# Mutating a minibinder against the nucleotidase CysQ

A tryptophan, with its broad, flat ring, sits beside a β-strand on the target, the 3'(2'),5'-bisphosphate nucleotidase CysQ from Gammaproteobacteria. All structures and binding changes described here are computed predictions, not measurements.

Target sequence: MENQQATLGVIYAPVLERFYYGVLGEGAWKKQGPAEAEAIQVQAKLRSPAIVAGSRSHAGNSLIKFLENIGPHQLTSMGSSLKFCLVAEGSADLYPRLGLTSEWDTAAAQAVVEAAGGKITMLDMQPLRYNTKDSLLNPFFFVFGDSSVDWSQYLEREKE

Starting 80-residue binder: MDGIRIHLRAPRDNDDKELDIDVKIHEDGKRLHFRFPRKKGGNYDYIAVVVEFDEDLDYFTAEELKKIAEGIYEVLKEIR

Structure prediction before any mutation:
């Protein structure tokens, strides 16, 4: 795929008996077991402490420093695709991914997050773009609900 | 890495319709990815589906495949 984004995304976790799905321009939903799907949306106003999808156990130095810089926060973790869904459903405020991914890893989740009113950006806060050359590797990214926040301000800075 | 592309051809009237379905298993062995072309009255290029498991997948039982197919169908049925 070139720079196209999926307009409909589905994330299915069979062991959890859980679906998340999003249709750009229409909405996002969560279906838990046999229950009817329920509409979901991001948490539009950043909480304090911030709820961050992630784990320190495999965090690189950049992520550790970033987490220190954002101040008070609580970590929550799930499988890779499900971290996007925590933001989409409003259970997390931020998912910072400071490690390599591929376009395959993010395509469905991006549709869900954006349909829920959230954003996925590169670390410079510009919209996430996939295949910018011949590589399918994504840049590092943020996933978040509160569009007024500039998360790049908390990245490790070079010497001032 | 890579996926495989499944090419489907569905004849109708005086023309054939063709679609490619891309399938990939993530290198962590825990995620199964599909991309389905979507051709329905609107602007759109594909439906992205991810199925995520708790452990590495060496193989699927028929029952697991059935549950996956039924689950996906249930959700897509609600989407027009």

The binder's fourth strand pairs with the target's backbone at Leu8, Val10 and Tyr12. Its second and third strands meet that tryptophan, target Trp104, and neighboring Asp105, while its helix covers target Val10, Phe19 and Tyr21. Every mutation is made in the best binder so far, called the baseline.

## 1. A48P+E70R+V75F

What do a strand proline and two helix mutations do?

Result: The mutant is predicted to bind much more tightly and becomes the baseline. Binder Pro48, lacking an amide hydrogen, loses the backbone bond to target Leu8, but keeps the one to Val10 and reaches Ala6. Binder Phe75 meets target Val10, Phe19 and Tyr21 as valine did, perhaps covering them more fully. Binder Arg70 makes no lasting contact. No single mutation can be credited.

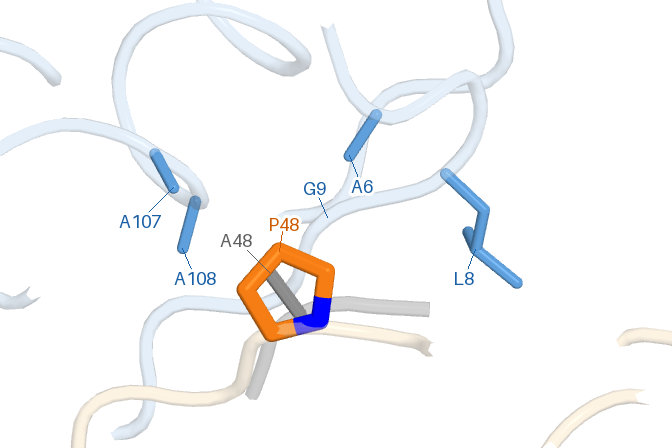
A48P, with the old side chain gray, the new one orange, and target Ala6, Leu8, Gly9, Ala107 and Ala108 blue. Here and below, any dashes link polar atoms that lie close in one sampled model; only those that persist from model to model count as bonds in the text.

## 2. P48F+L76A

What if the strand gains bulk while the helix sheds some?

Result: Binding is predicted to be much weaker, so the baseline stays. Binder Pro48 lay against three target alanines, and binder Leu76 grazed target Leu8 and Val10. The mutant cannot be placed reliably, leaving its contacts unknown.

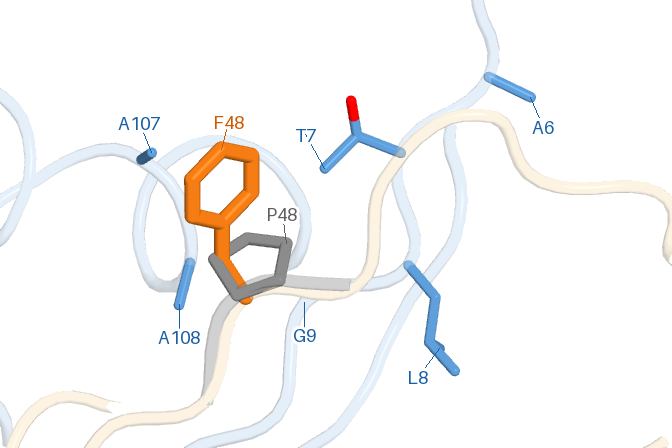
P48F beside target Ala6, Leu8, Ala107 and Ala108.

## 3. H33F+E52Q

How do a nonpolar ring and a neutral amide fare?

Result: This pair is predicted to strengthen binding and is carried forward. Binder Phe33 gives up histidine's hydrogen bond to the target Trp104 backbone but still rests against Trp104 and Asp105. Binder Gln52 retains bonds to the backbone of target Tyr12, Ser80 and Ser81, loses the Ser81 side-chain bond and gains Leu82. Better aromatic packing or burying less charge could explain the gain.

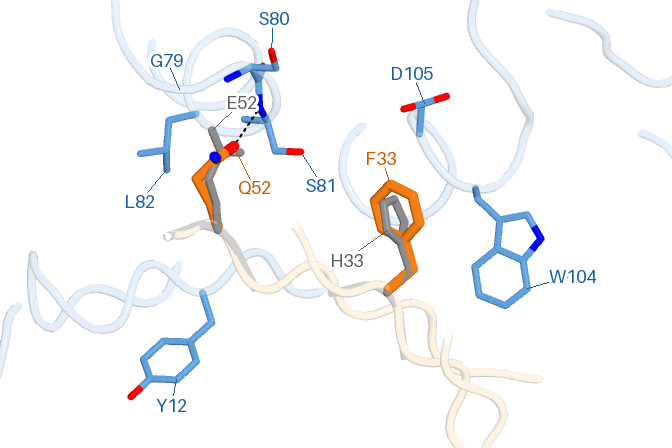
E52Q+H33F with target Tyr12, Ser80, Ser81, Leu82, Trp104 and Asp105.

## 4. Y44N+P48F+I79M

What does phenylalanine at binder position 48 do in different company?

Result: The mutant is predicted to bind far worse and is dropped. Binder Phe48 keeps proline's partners, Met79 adds target Leu8 to its Tyr21 contact, and binder position 44 stays off the interface. These contacts do not explain the loss, though a large ring may crowd the paired strands.

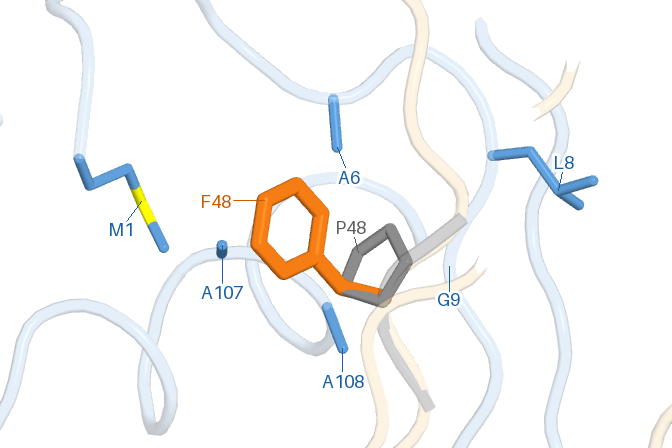
P48F among target Met1, Ala6, Leu8, Ala107 and Ala108.

## 5. D15G+V50T+G71R

What follows from changing a loop, the pairing strand and the helix together?

Result: Predicted binding improves, making this the baseline. Binder Arg71 lies against target Tyr12 and Phe19, where glycine made no steady contact. Its long chain and flat, charged tip suit aromatic rings, a plausible but unisolated source of the gain. Binder Thr50 preserves the backbone bonds to target Val10 and Tyr12, and binder Gly15 is uninvolved in the interface.

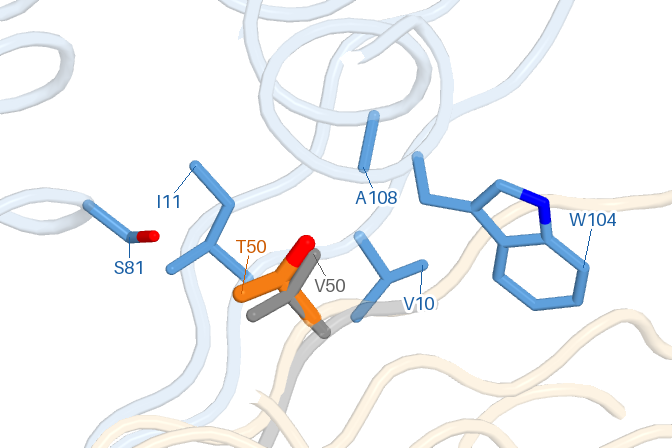
V50T with target Val10, Ile11, Ser81, Trp104 and Ala108.

## 6. H26R+R35E+V51N

How does the binder respond to altered charges and a polar strand residue?

Result: It is predicted to bind much more weakly, and the baseline stands. Binder His26 bonded to target Asp105, binder Arg35 touched target Trp104, and binder Val51 covered target Tyr12 and Pro14. The binder now docks differently, with none of the replacements in steady contact. Asparagine probably suits that nonpolar patch poorly.

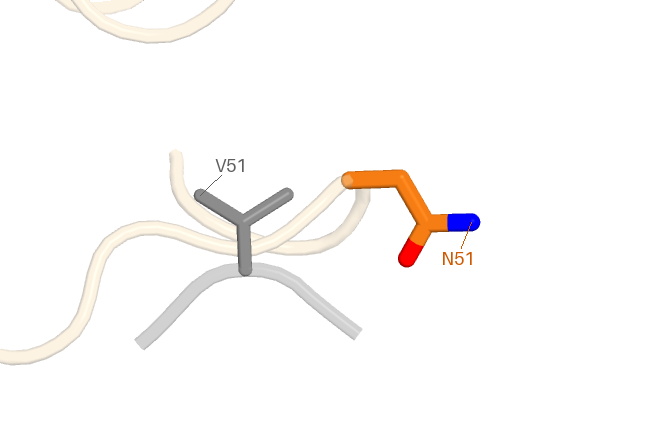
V51N, with the old binder overlaid on the new pose and no target residue near enough to draw.

## 7. D22N+F33Y+R71I

What happens with an added amide, a ring hydroxyl and a branched helix residue?

Result: They are predicted to weaken binding greatly and are discarded. Binder Ile71 keeps target Phe19 but loses Tyr12, perhaps for lack of reach. Binder Asn22 and Tyr33 lose touch with target Trp104, and binder His26 releases target Asp105, so the cause may be shared.

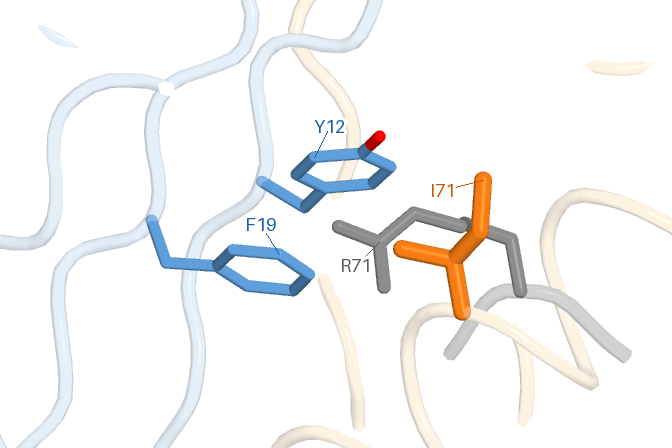
R71I beside target Tyr12 and Phe19.

## 8. H26G+R31L+D45E

What if both polar partners of target Asp105 are replaced?

Result: The mutant is predicted to bind far worse and is set aside. Binder Gly26 loses histidine's hydrogen bond. Binder Leu31 touches target Asp105 but cannot supply arginine's salt bridge or its bond to target Ser81, likely leaving the acid poorly compensated. The binder shifts, and its Lys24 and Arg35 leave target Trp104. Binder position 45 remains out of contact.

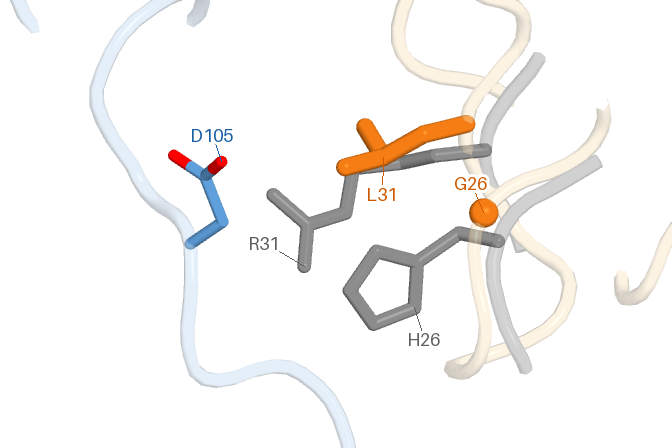
R31L+H26G near target Asp105, with the old binder overlaid on the new pose.

## 9. Y46R+T50P+F75M

How does a second strand proline fare alongside two ring replacements?

Result: Much weaker binding is predicted, so nothing is kept. No trustworthy complex emerges. Binder Thr50 paired with target Val10 and Tyr12, and proline would remove a backbone donor there. Losing the binder's Phe75 ring may also contribute.

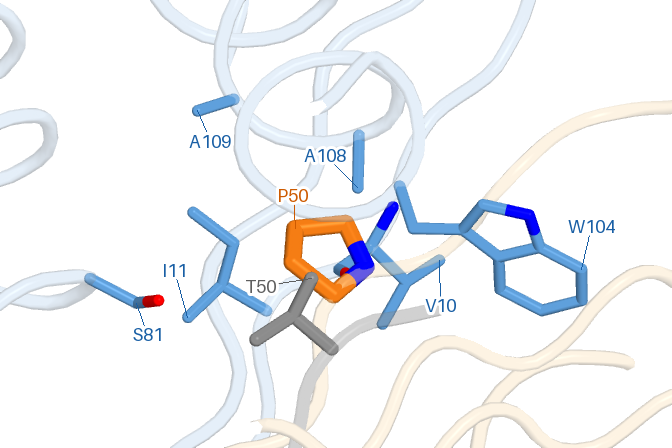
T50P laid onto the baseline pose, near target Val10, Ile11, Ser81 and Trp104.

## 10. P48F+Q52T+R71K

What comes of enlarging one interface residue and trimming two?

Result: The combination is predicted to bind worse and is not adopted. Binder Thr52 keeps its backbone pairing but loses the bonds to target Ser80 and Ser81, probably being too short. Binder Lys71 holds target Tyr12 without Phe19, binder Phe48 loses target Ala6, and the binder's His26 bond disappears.

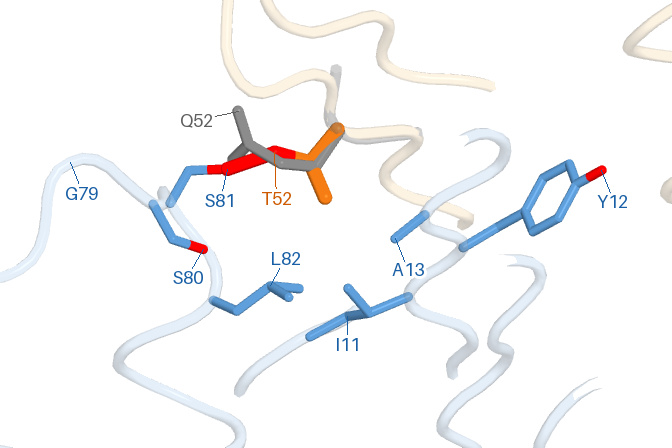
Q52T with target Tyr12, Ala13, Ser80, Ser81 and Leu82.

## 11. R31L+L65F

What does leucine at binder position 31 do when His26 remains?

Result: This mutant is predicted to bind more weakly, leaving the baseline in place. Binder Leu31 only brushes target Ser80, Ser81 and Asp105. Since binder position 65 makes no steady contact either way, arginine's lost salt bridge and hydrogen bond are the likelier cause.

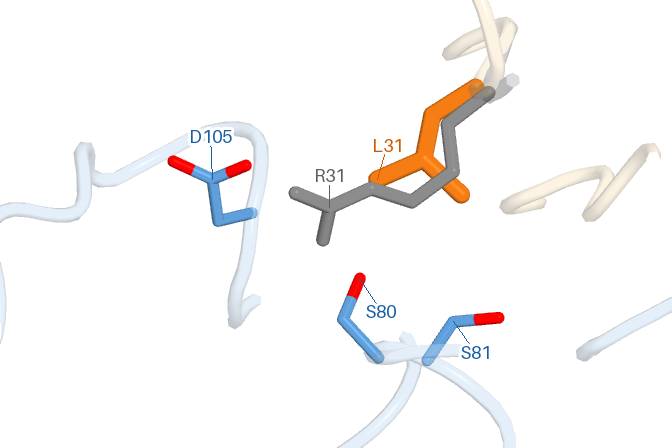
R31L near target Ser80, Ser81 and Asp105.

## 12. M1E+F53I+I72V

What is the effect of an acidic first residue and two smaller hydrophobes?

Result: They are predicted to weaken binding sharply and are dropped. Binder Glu1 loses methionine's contact with target Trp104. In an altered docking arrangement, binder Ile53 adds target Tyr12 to Pro14, and binder Val72 adds target Phe19 to Tyr12. Touching more residues need not mean fitting better.

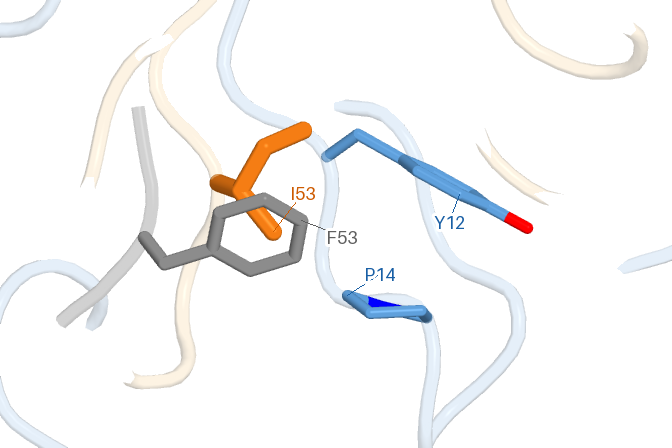
F53I with target Tyr12 and Pro14, the old binder overlaid on the new pose.

## 13. R35I+Q52Y+L76F

How do an isoleucine and two new rings perform?

Result: The mutant is predicted to bind worse, and the baseline holds. Binder Tyr52 rests against target Ser81 and Leu82 without glutamine's bonds to the serine backbones, suggesting that bulk cannot replace them. Binder Ile35 still meets target Trp104, binder Phe76 merely grazes target Val10, and the binder's His26 bond is lost.

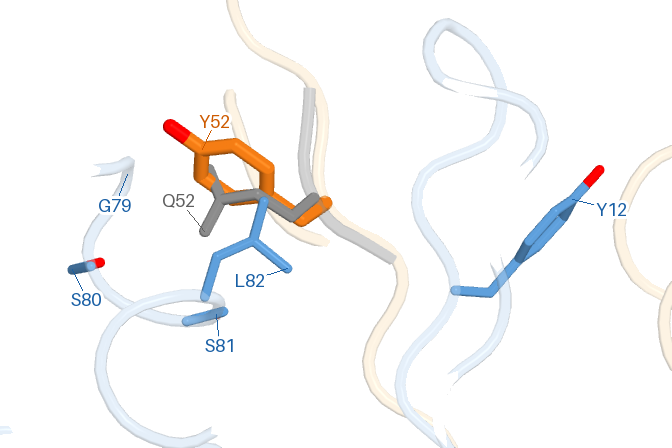
Q52Y beside target Tyr12, Gly79, Ser80, Ser81 and Leu82.

## 14. R31Y+R35N+Y46F

What if two arginines become neutral polar residues and a tyrosine loses its hydroxyl?

Result: Predicted binding weakens, so the mutant is passed over. Binder Tyr31 bonds to target Ser80 and touches Trp104, but the Asp105 salt bridge is gone. Binder Asn35 and Lys24 lose target Trp104, while binder Phe46 stays peripheral. The new hydrogen bonds apparently do not repay these losses.

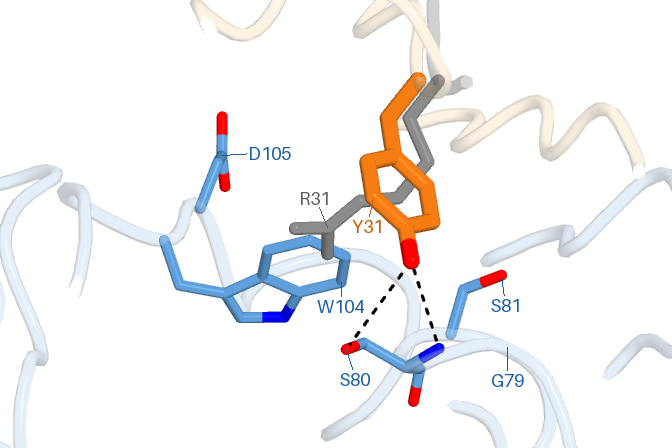
R31Y among target Ser80, Ser81, Trp104 and Asp105.

## 15. A10R+A62F

What happens when two alanines grow?

Result: The mutant is predicted to bind about equally well, and the baseline is retained. Neither binder position engages the target before or after, which fits the unchanged outcome.

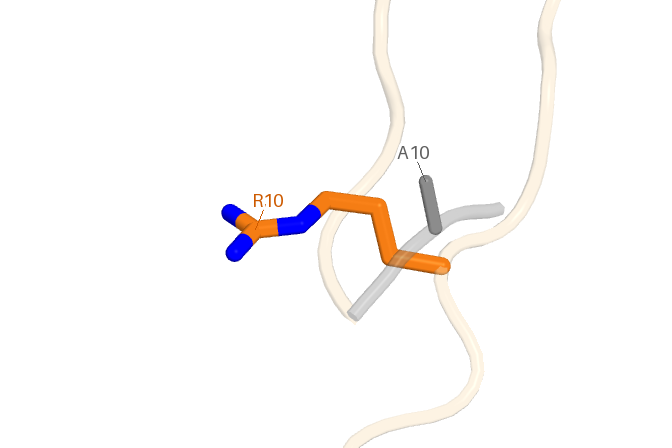
A10R, with no target residue close enough to show.

## 16. I72M+F75L

How do two hydrophobic exchanges in the helix compare with the baseline?

Result: They are predicted to bind much worse and are not kept. Binder Leu75 retains target Phe19 and Lys31 but loses Val10 and Tyr21. Binder Met72 spreads from target Tyr12 onto Val10 and Phe19, yet seemingly cannot substitute for the broad phenylalanine ring.

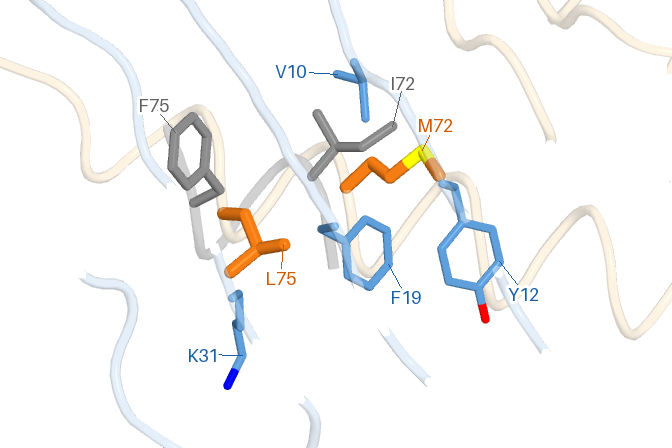
F75L+I72M with target Val10, Tyr12, Phe19 and Lys31, the old binder overlaid on the new pose.

## 17. I47R+T50I+F53L

What do three mutations in and just beyond the pairing strand do?

Result: The mutant is predicted to bind far more weakly and is rejected. Binder Ile50 pairs with target Leu8 and Val10 instead of Val10 and Tyr12, so the strand has slipped. Binder Leu53 meets target Tyr12 instead of Pro14. Binder Arg47 gains a salt bridge to target Glu26, apparently too little to offset the slip.

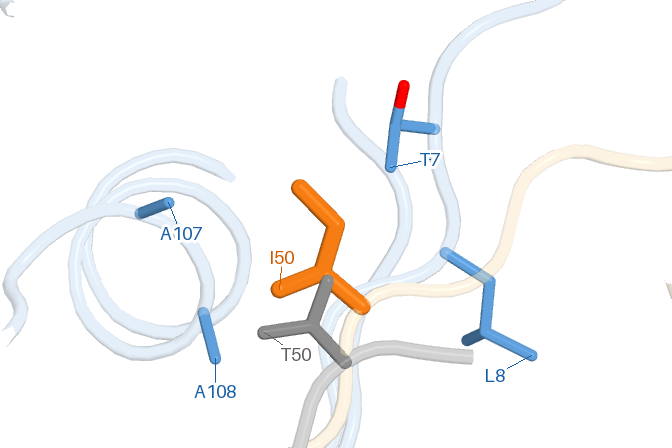
T50I with target Thr7, Leu8, Ala107 and Ala108, the old binder overlaid on the new pose.

## 18. F33Y+P48A

What if binder position 33 takes tyrosine while 48 returns to alanine?

Result: Predicted binding is essentially unchanged, and the baseline stays. Binder Ala48 regains the backbone bond to target Leu8 but loses Ala6. Binder Tyr33 bonds to target Asp105 as binder His26 lets go. Both look like even trades, although opposing effects could be cancelling.

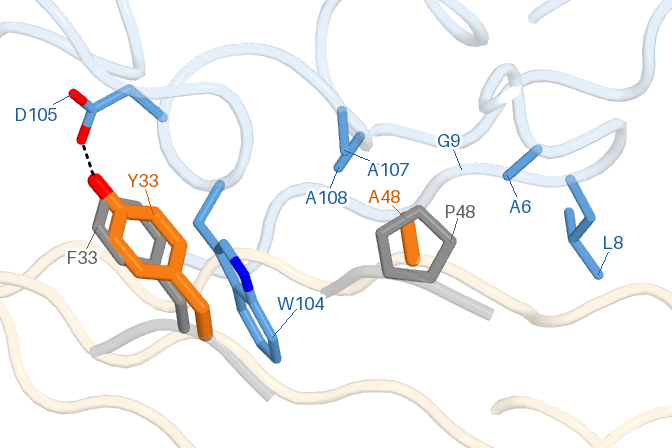
P48A+F33Y with target Ala6, Leu8, Trp104, Asp105 and Ala108.

## 19. V51A+Q52W+F75Y

How do a smaller strand residue, a bulkier neighbor and a helix hydroxyl combine?

Result: They are predicted to weaken binding severely and are discarded. The mutant has no dependable placement to interpret. Binder Ala51 may cover target Tyr12 and Pro14 too thinly, or binder Trp52 may crowd the target serines.

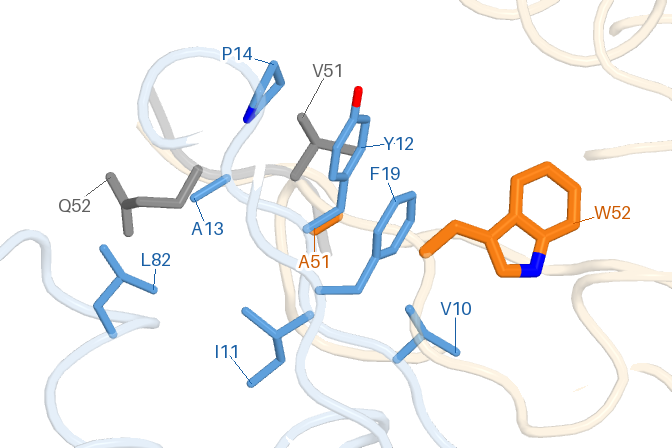
Q52W+V51A laid onto the baseline pose, near target Val10, Tyr12, Pro14 and Leu82.

## What this target wants from a binder

The best design is mutant 5, carrying D15G+H33F+A48P+V50T+E52Q+E70R+G71R+V75F. It is predicted to bind much more tightly than the start, with a confidently modelled interface.

Final sequence: MDGIRIHLRAPRDNGDKELDIDVKIHEDGKRLFFRFPRKKGGNYDYIPVTVQFDEDLDYFTAEELKKIARRIYEFLKEIR

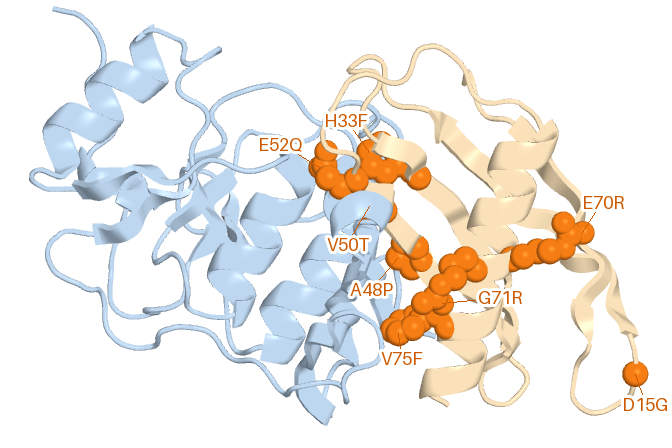
The final complex, with the target pale blue, the binder pale orange and side chains that differ from the start as orange spheres.

The predictions favor a binder strand whose positions 48, 50 and 52 pair with target Val10 and Tyr12. Binder position 48 suits compact proline or alanine, and 52 suits glutamine, which reaches the backbone of target Ser80 and Ser81. Nonpolar binder Val51 and Phe53 cover target Pro14.

On one flank, they favor long Arg71 and aromatic Phe75 on the binder, covering the patch of target Val10, Tyr12, Phe19 and Tyr21. On the other, they favor positive binder Arg31 and a hydrogen-bond donor such as His26 facing target Asp105, with a ring at binder position 33 against target Trp104.

They disfavor phenylalanine at binder position 48, proline at 50, short or aromatic residues at 52, smaller side chains at 75, removing Arg31, and shifting the strand pairing. Because every mutant combines mutations, these single-position preferences remain inferences.